The starting design is a nanobody of 112 residues, set against a probable inosine/xanthosine triphosphatase.

Target: MKIIVASKNPVKINAVRLGFEQMFPNEHVVDVEGVSVPSGVRDQPLTFDETLTGARNRVDNAQTEYPDADYWVGLEGGVDLHGSDMAVSGWVVARDRDGLEGKSMTNTVYLPPKVAELVAGGMELGEADDIVFGTTNSKQSNGAVGILTGDVLKREEGFMMGVVGALIPHRNSELY

Starting nanobody: EVQLVESGGGLVQAGGSLRLSCVASGITSNLDYMAWYRQPPGNERDWVATIVDDLTIYADSVKGRFTVSRDNAKNTLYLQMNSLEPEDTATYYCWDPDRKIWGQGTLVTVSS

This is the structural model for those sequences.
Amino acid sequence: MKIIVASKNPVKINAVRLGFEQMFPNEHVVDVEGVSVPSGVRDQPLTFDETLTGARNRVDNAQTEYPDADYWVGLEGGVDLHGSDMAVSGWVVARDRDGLEGKSMTNTVYLPPKVAELVAGGMELGEADDIVFGTTNSKQSNGAVGILTGDVLKREEGFMMGVVGALIPHRNSELY
Amino acid sequence: EVQLVESGGGLVQAGGSLRLSCVASGITSNLDYMAWYRQPPGNERDWVATIVDDLTIYADSVKGRFTVSRDNAKNTLYLQMNSLEPEDTATYYCWDPDRKIWGQGTLVTVSS
């Protein structure tokens, strides 16, 4: 089984490998390759609809450029500016060779008002986190969710859960 | 090259209104994601409002008094400021987060 991940981010690549191993435990040697492709949306999506569009665009672009695979997986994180509370989550989209597509969101958390204000004004979430929490992004692979939970929640686990959810149709193709 | 030019600032009495404009030049696309900031005298720039696509959001200090809008045909961002208070005195800037470009600023002075 060959899987193209539309990201070079090691956290996303490993989340895809783990999610496929969970959903297809009888598959031997999951060949998982990360690639760089554009999302076609902002570097930090500002709504969950934009986030989903980014994840789908990455799948489309990865499949076009690397057509010789069994699966293409797109993962995009983003915030949602709706309402007075700012949520952060991600979308995962998985497409197989037959064109069957599944999708799922990762866990959703709500940002502190000071972080939300900086992001609303145009700052990227990682930079806003550094300012409010007094840290550097180079040291915080788990981002805001790791800081806010004391590493109880990890970005890799959130993405892995999204991959598992996105693979539901592929484990149940006769129902979809 | 993209440039942002604000205008419409001036002196106004408390309770009054002003409409600021930010004209973008050198743009080949819509002003889909723009923000307003303000810098009170002797202070840092504070976020005021953001418009992204059809979504508008505001700092708590200006909610209900300020309205951001845009006219894509004119490549212009607007800030309608109503019920102005002396604490609204500041230099107002438009900001393009994607291009990382500030305007030159326009001064608003609100007298008692």

All structures and outcomes here are computed, with each effect resting on how a model rates the interface, and nothing is measured. Numbering runs sequentially along each chain.

The nanobody's Tyr33 (CDR1) and Val52 (CDR2) rest on target Leu46. Its CDR2 also reaches target Arg42 through Asp53, and Leu81 through Leu55 and Ile57. Binder Tyr37, Trp47, Thr50 and Pro97 (CDR3) gather around the target's helix end at Ala120, Gly121 and Gly122. Each round makes replacements in the template, the best design so far.

## Round 1

Tyr33 touches target Arg42 and Leu46, Val52 touches Leu46, and Asp98 (CDR3) grazes Arg42. What does Tyr33Asn + Val52Asp + Asp98Glu bring for binding?

Prediction: Decline, and a steep one. The model cannot place the nanobody reliably. Two polar groups facing a greasy leucine are plausible culprits.

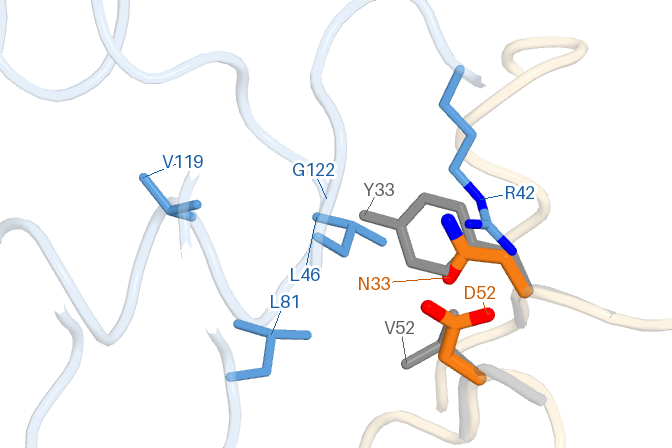
Val52Asp and Tyr33Asn laid onto the template's pose near target Arg42 and Leu46, with old side chains gray, new ones orange and target residues blue. Throughout, dashed lines are the polar contacts of just the one model drawn; the text goes by what most predictions agree on, which may be fewer bonds.

## Round 2

Asp53 forms a salt bridge with target Arg42, which Asp98 only brushes. What does Asp53Leu + Asp98Leu do to the interaction?

Prediction: It loosens greatly. No dependable pose emerges, perhaps because both negative charges near the arginine are gone.

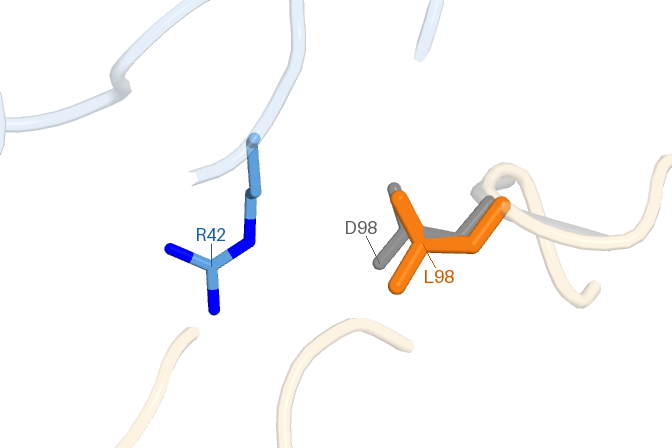
Asp98Leu laid onto the template's pose beside target Arg42.

## Round 3

Asp53 and Asp98 flank target Arg42, while Leu55 lies against Leu81 and His82. Does Asp53Glu + Leu55Phe + Asp98Arg strengthen the hold?

Prediction: No, it gets far weaker. The pose is uncertain. Arg98 may repel the target's arginine, though three replacements share the blame.

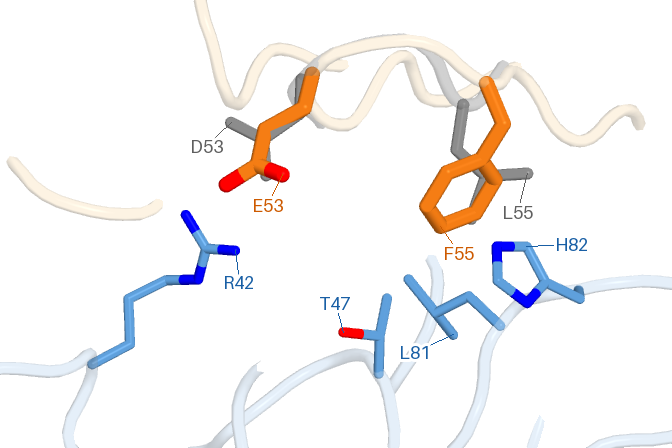
Leu55Phe and Asp53Glu near target Arg42, Leu81 and His82.

## Round 4

Asp32, in CDR1, hardly reaches target Arg42. True or false: with Asp32Ala, the nanobody binds less well than the template.

Prediction: False; it binds about as well. Ala32 is equally peripheral. Asp53 loses its salt bridge, which suggests that pairing is dispensable. The template stays.

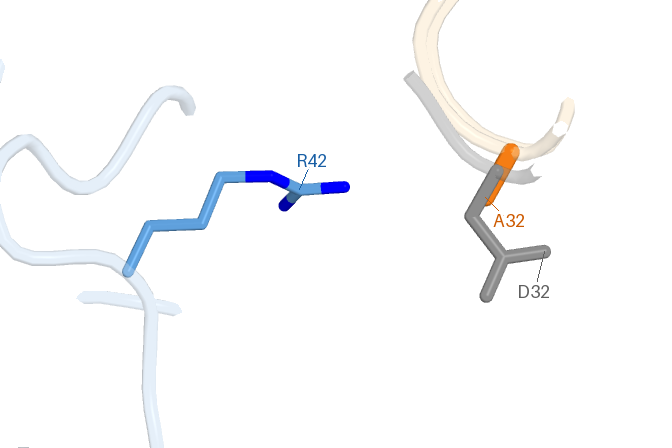
Asp32Ala beside target Arg42.

## Round 5

Thr28, in CDR1, makes no lasting target contact, and Pro97 sits on target Gly122. Does Thr28Ile + Pro97Val reduce binding?

Prediction: No, it increases it. Ile28 stays off the target and Val97 still meets Gly122, so the contacts leave the gain unexplained. This becomes the template.

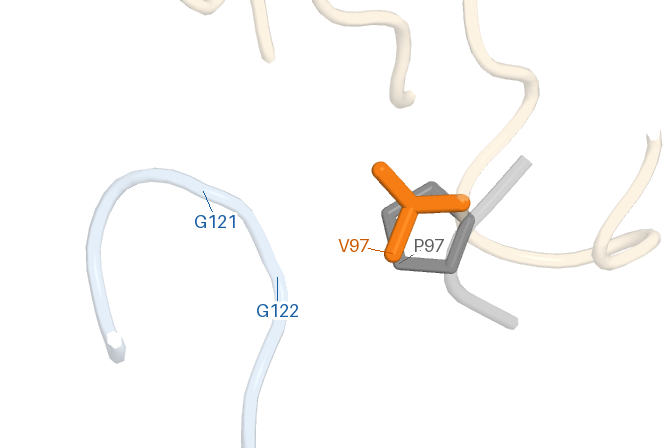
Pro97Val beside target Gly121 and Gly122.

## Round 6

Tyr33 now rests on target Leu46, Leu55 on Leu81 and His82, and Val97 on Gly122. Would we regret ordering Tyr33Phe + Leu55Lys + Val97Pro?

Prediction: No, binding improves. Phe33 touches target Arg42, Leu46, Ala120 and Gly122, and the restored Pro97 covers Gly121 and Gly122. Lys55 pairs with target Asp80 while lying along Leu81, which suits a long carbon chain with a charged tip. Broader packing and the new charge pair probably outweigh the loss of Tyr37's hydrogen bond and Asp53's salt bridge. All three replacements carry forward.

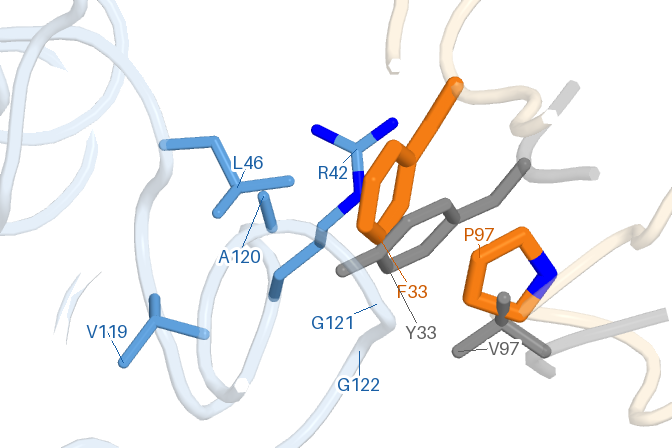
Tyr33Phe and Val97Pro among target Arg42, Leu46 and Val119 through Gly122.

## Round 7

Asp32 skims target Arg42, and Phe33 spans Arg42, Leu46, Ala120 and Gly122. Which word describes binding after Asp32Glu + Phe33Leu?

Prediction: Decline, a large one. Glu32 gains a salt bridge to Arg42, but Leu33 loses Ala120 and Gly122. The ring's reach seems worth more than the added charge pair.

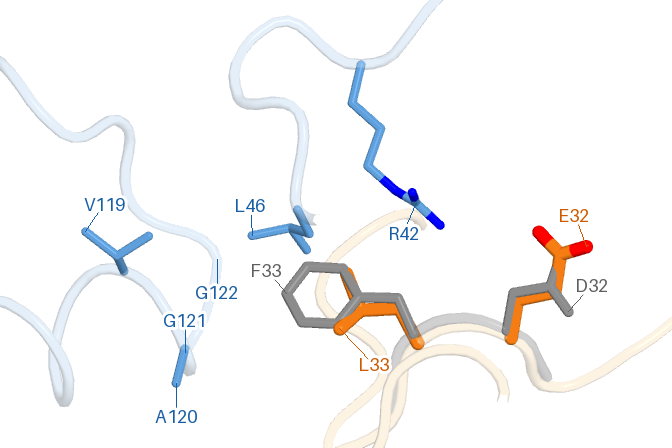
Phe33Leu and Asp32Glu near target Arg42, Leu46 and Ala120.

## Round 8

Pro97 lies against target Gly121 and Gly122. How does Pro97Phe affect the interaction?

Prediction: It loosens drastically. The model finds no convincing placement. Compact proline and valine have both fitted here, so phenylalanine is probably too bulky against the target's backbone.

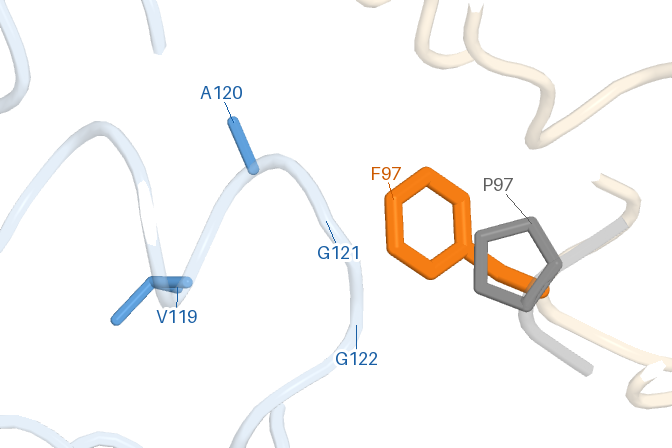
Pro97Phe laid onto the template's pose near target Val119 through Gly122.

## Round 9

Thr50 nestles against target Ala120 and hydrogen-bonds to its backbone, Thr56 (CDR2) grazes Leu81 and Gly83, and Pro97 covers Gly121 and Gly122. Does Thr50Ile + Thr56Gln + Pro97Glu strengthen binding?

Prediction: No, it becomes much weaker. No pose is trustworthy. Isoleucine lacks threonine's hydroxyl, and glutamate puts a charge into a tight spot; either could be responsible.

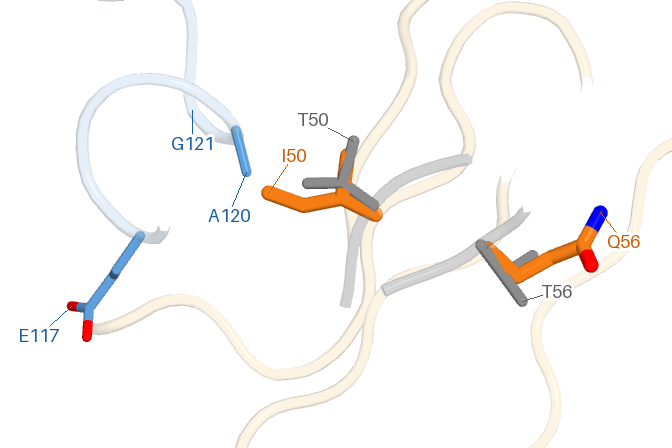
Thr50Ile and Thr56Gln laid onto the template's pose near target Glu117, Ala120 and Gly121.

## Round 10

Val52 touches target Leu46 and Leu81. True or false: Val52Ile leaves the nanobody binding less well.

Prediction: False; it binds better. Ile52 meets the same leucines, and its extra carbon probably fills the space between them more fully. Lys55 gains a hydrogen bond to Leu81's backbone, while Phe33 leaves Arg42 and contacts with target Ser84 disappear. This is the new template.

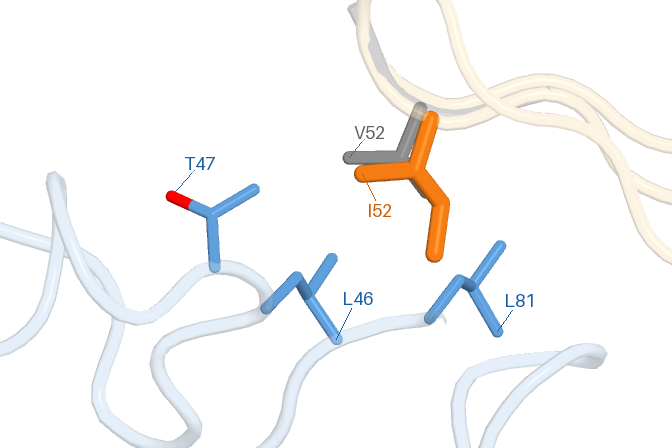
Val52Ile among target Leu46, Thr47 and Leu81.

## Round 11

Asp32 and Ala35 (CDR1) just brush target Arg42 and Ala120, respectively, while Lys55 engages Asp80 and Leu81. Does Asp32Trp + Ala35Val + Lys55Phe reduce binding?

Prediction: Yes, it does. Trp32 spreads over target Arg42, Leu46 and Thr47, and Val35 reaches Gly121. However, Phe55 keeps only the Leu81 packing, Phe33 loses Ala120, and Pro97 loses Gly121. The added bulk apparently cannot repay these losses and lysine's two polar links.

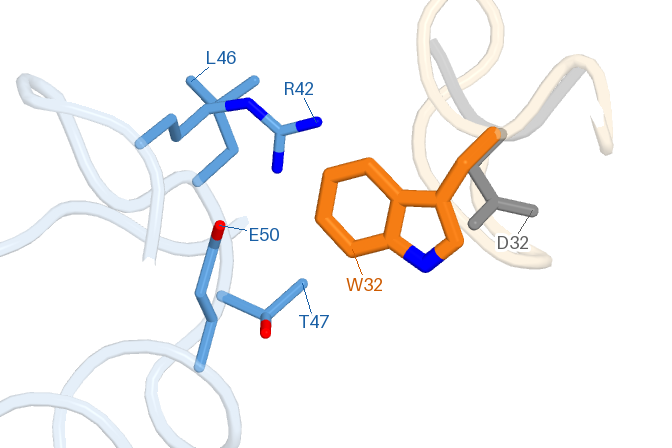
Asp32Trp near target Arg42, Leu46, Thr47 and Glu50.

## Round 12

Phe33 contacts target Leu46, Ala120 and Gly122, and Asp98 by now leans on Arg42 and forms a salt bridge with it. Would we regret ordering Phe33Gln + Asp98Glu?

Prediction: Probably; binding gets worse. Gln33 keeps Leu46 and hydrogen-bonds to the backbone of target Val119 and Ala120, but Glu98 loses steady contact despite retaining the charge. The missing ring, the missing salt bridge or both may be the cause.

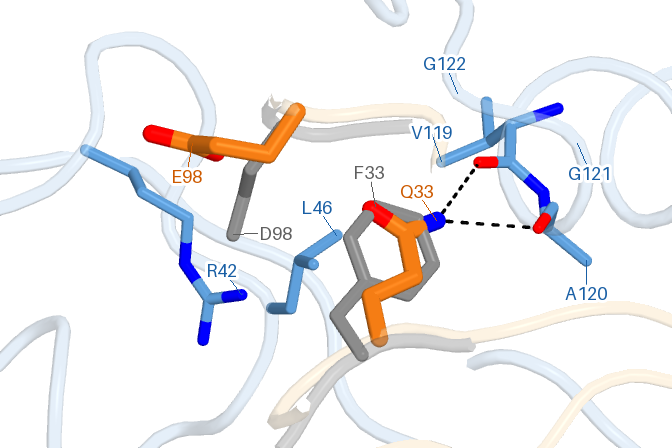
Phe33Gln and Asp98Glu near target Arg42, Leu46, Val119 and Ala120.

## Round 13

The template's Phe33 still bridges target Leu46 and the helix end. What is the verdict on Phe33Glu?

Prediction: Decline, and it is severe. No reliable pose remains. A carboxylate is probably costly to bury against leucine and, unlike glutamine, cannot donate hydrogen bonds to backbone carbonyls.

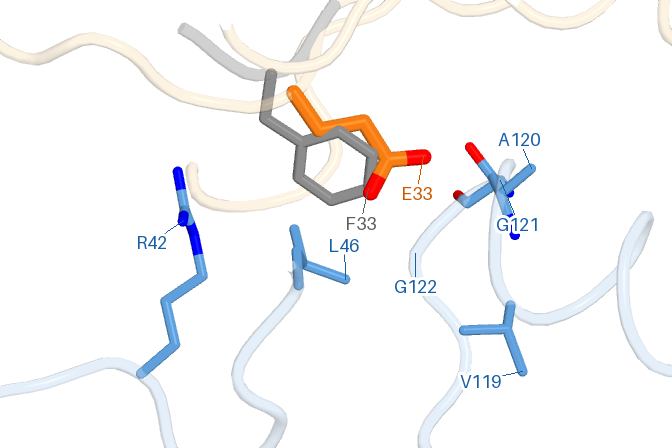
Phe33Glu laid onto the template's pose near target Arg42, Leu46 and Ala120.

## Round 14

Asp32 sits at the fringe of target Arg42, Thr50 bonds to Ala120's backbone, and Asp98 pairs with Arg42. What does Asp32Leu + Thr50Ser + Asp98Gln do to the interaction?

Prediction: It loosens. Leu32 has no stable contact, while Ser50 preserves threonine's. Neutral Gln98 touches Arg42 without a salt bridge, a likely cost, and Pro97 slips off target Gly121.

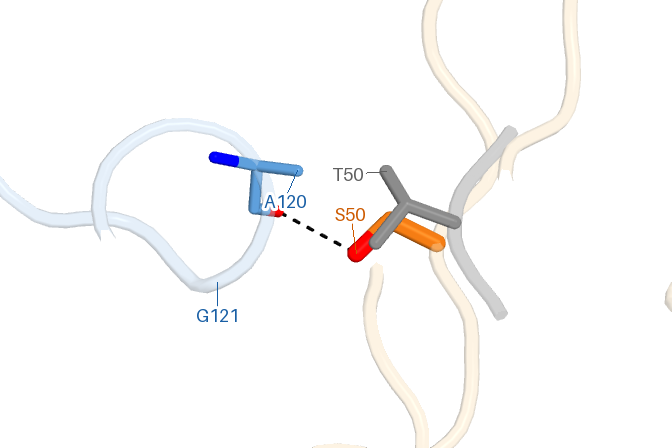
Thr50Ser beside target Ala120 and Gly121.

## Round 15

Ile57 rests against target Leu81. Does Ile57Met strengthen the hold?

Prediction: No, binding stays roughly where it was. Met57 keeps Leu81 and reaches target Ala116, while Lys55 loses its backbone hydrogen bond, so the changes may cancel. The template keeps isoleucine.

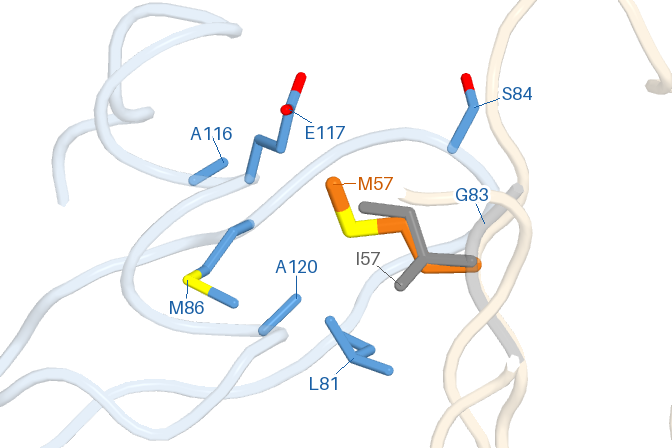
Ile57Met near target Leu81, Ala116 and Ala120.

## Round 16

Asp32 grazes target Arg42, Thr56 grazes Leu81 and Gly83, and Asp98 forms its salt bridge with Arg42. True or false: Asp32Gln + Thr56Tyr + Asp98Lys binds less well than the template.

Prediction: True, far less well. Tyr56 remains peripheral, and neither Gln32 nor Lys98 holds a contact. Reversing the charge beside the arginine is the likeliest cause, though it is not tested alone.

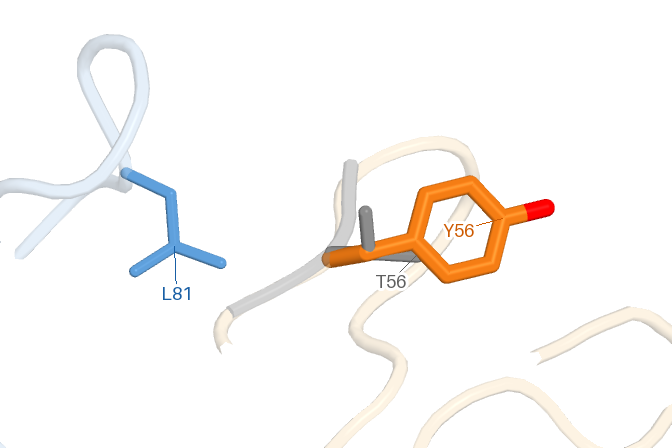
Thr56Tyr beside target Leu81.

## What the target wants

The best design comes from round 10. It carries Thr28Ile + Tyr33Phe + Val52Ile + Leu55Lys and is predicted to bind far better than the start, with a confidently modelled interface.

Final nanobody: EVQLVESGGGLVQAGGSLRLSCVASGIISNLDFMAWYRQPPGNERDWVATIIDDKTIYADSVKGRFTVSRDNAKNTLYLQMNSLEPEDTATYYCWDPDRKIWGQGTLVTVSS

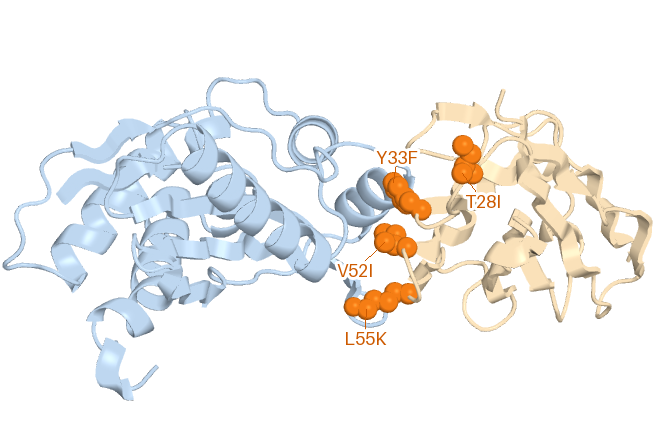
The whole final complex, with the target pale blue, the binder pale orange and side chains that differ from the start as orange spheres.

The predictions favor a hydrophobic center: binder Phe33 spanning target Leu46 and the helix end, Ile52 between Leu46 and Leu81, and isoleucine or methionine at 57 on Leu81. Around the helix end, they favor a compact residue at 97 and a small hydroxyl side chain at 50, supported by Trp47 against target Glu117 and Ala120 and by Trp95 bonding to Gly121's backbone. At the edges, they favor complementary charges, with binder Lys55 facing target Asp80 and binder Asp98 facing target Arg42.

The clearest things to avoid, each tested alone, are a negative charge at 33 and a bulky ring at 97. Combined replacements also argue against giving up the ring at 33, Lys55 or Asp98, and no variant with added contacts at 32 improves predicted binding.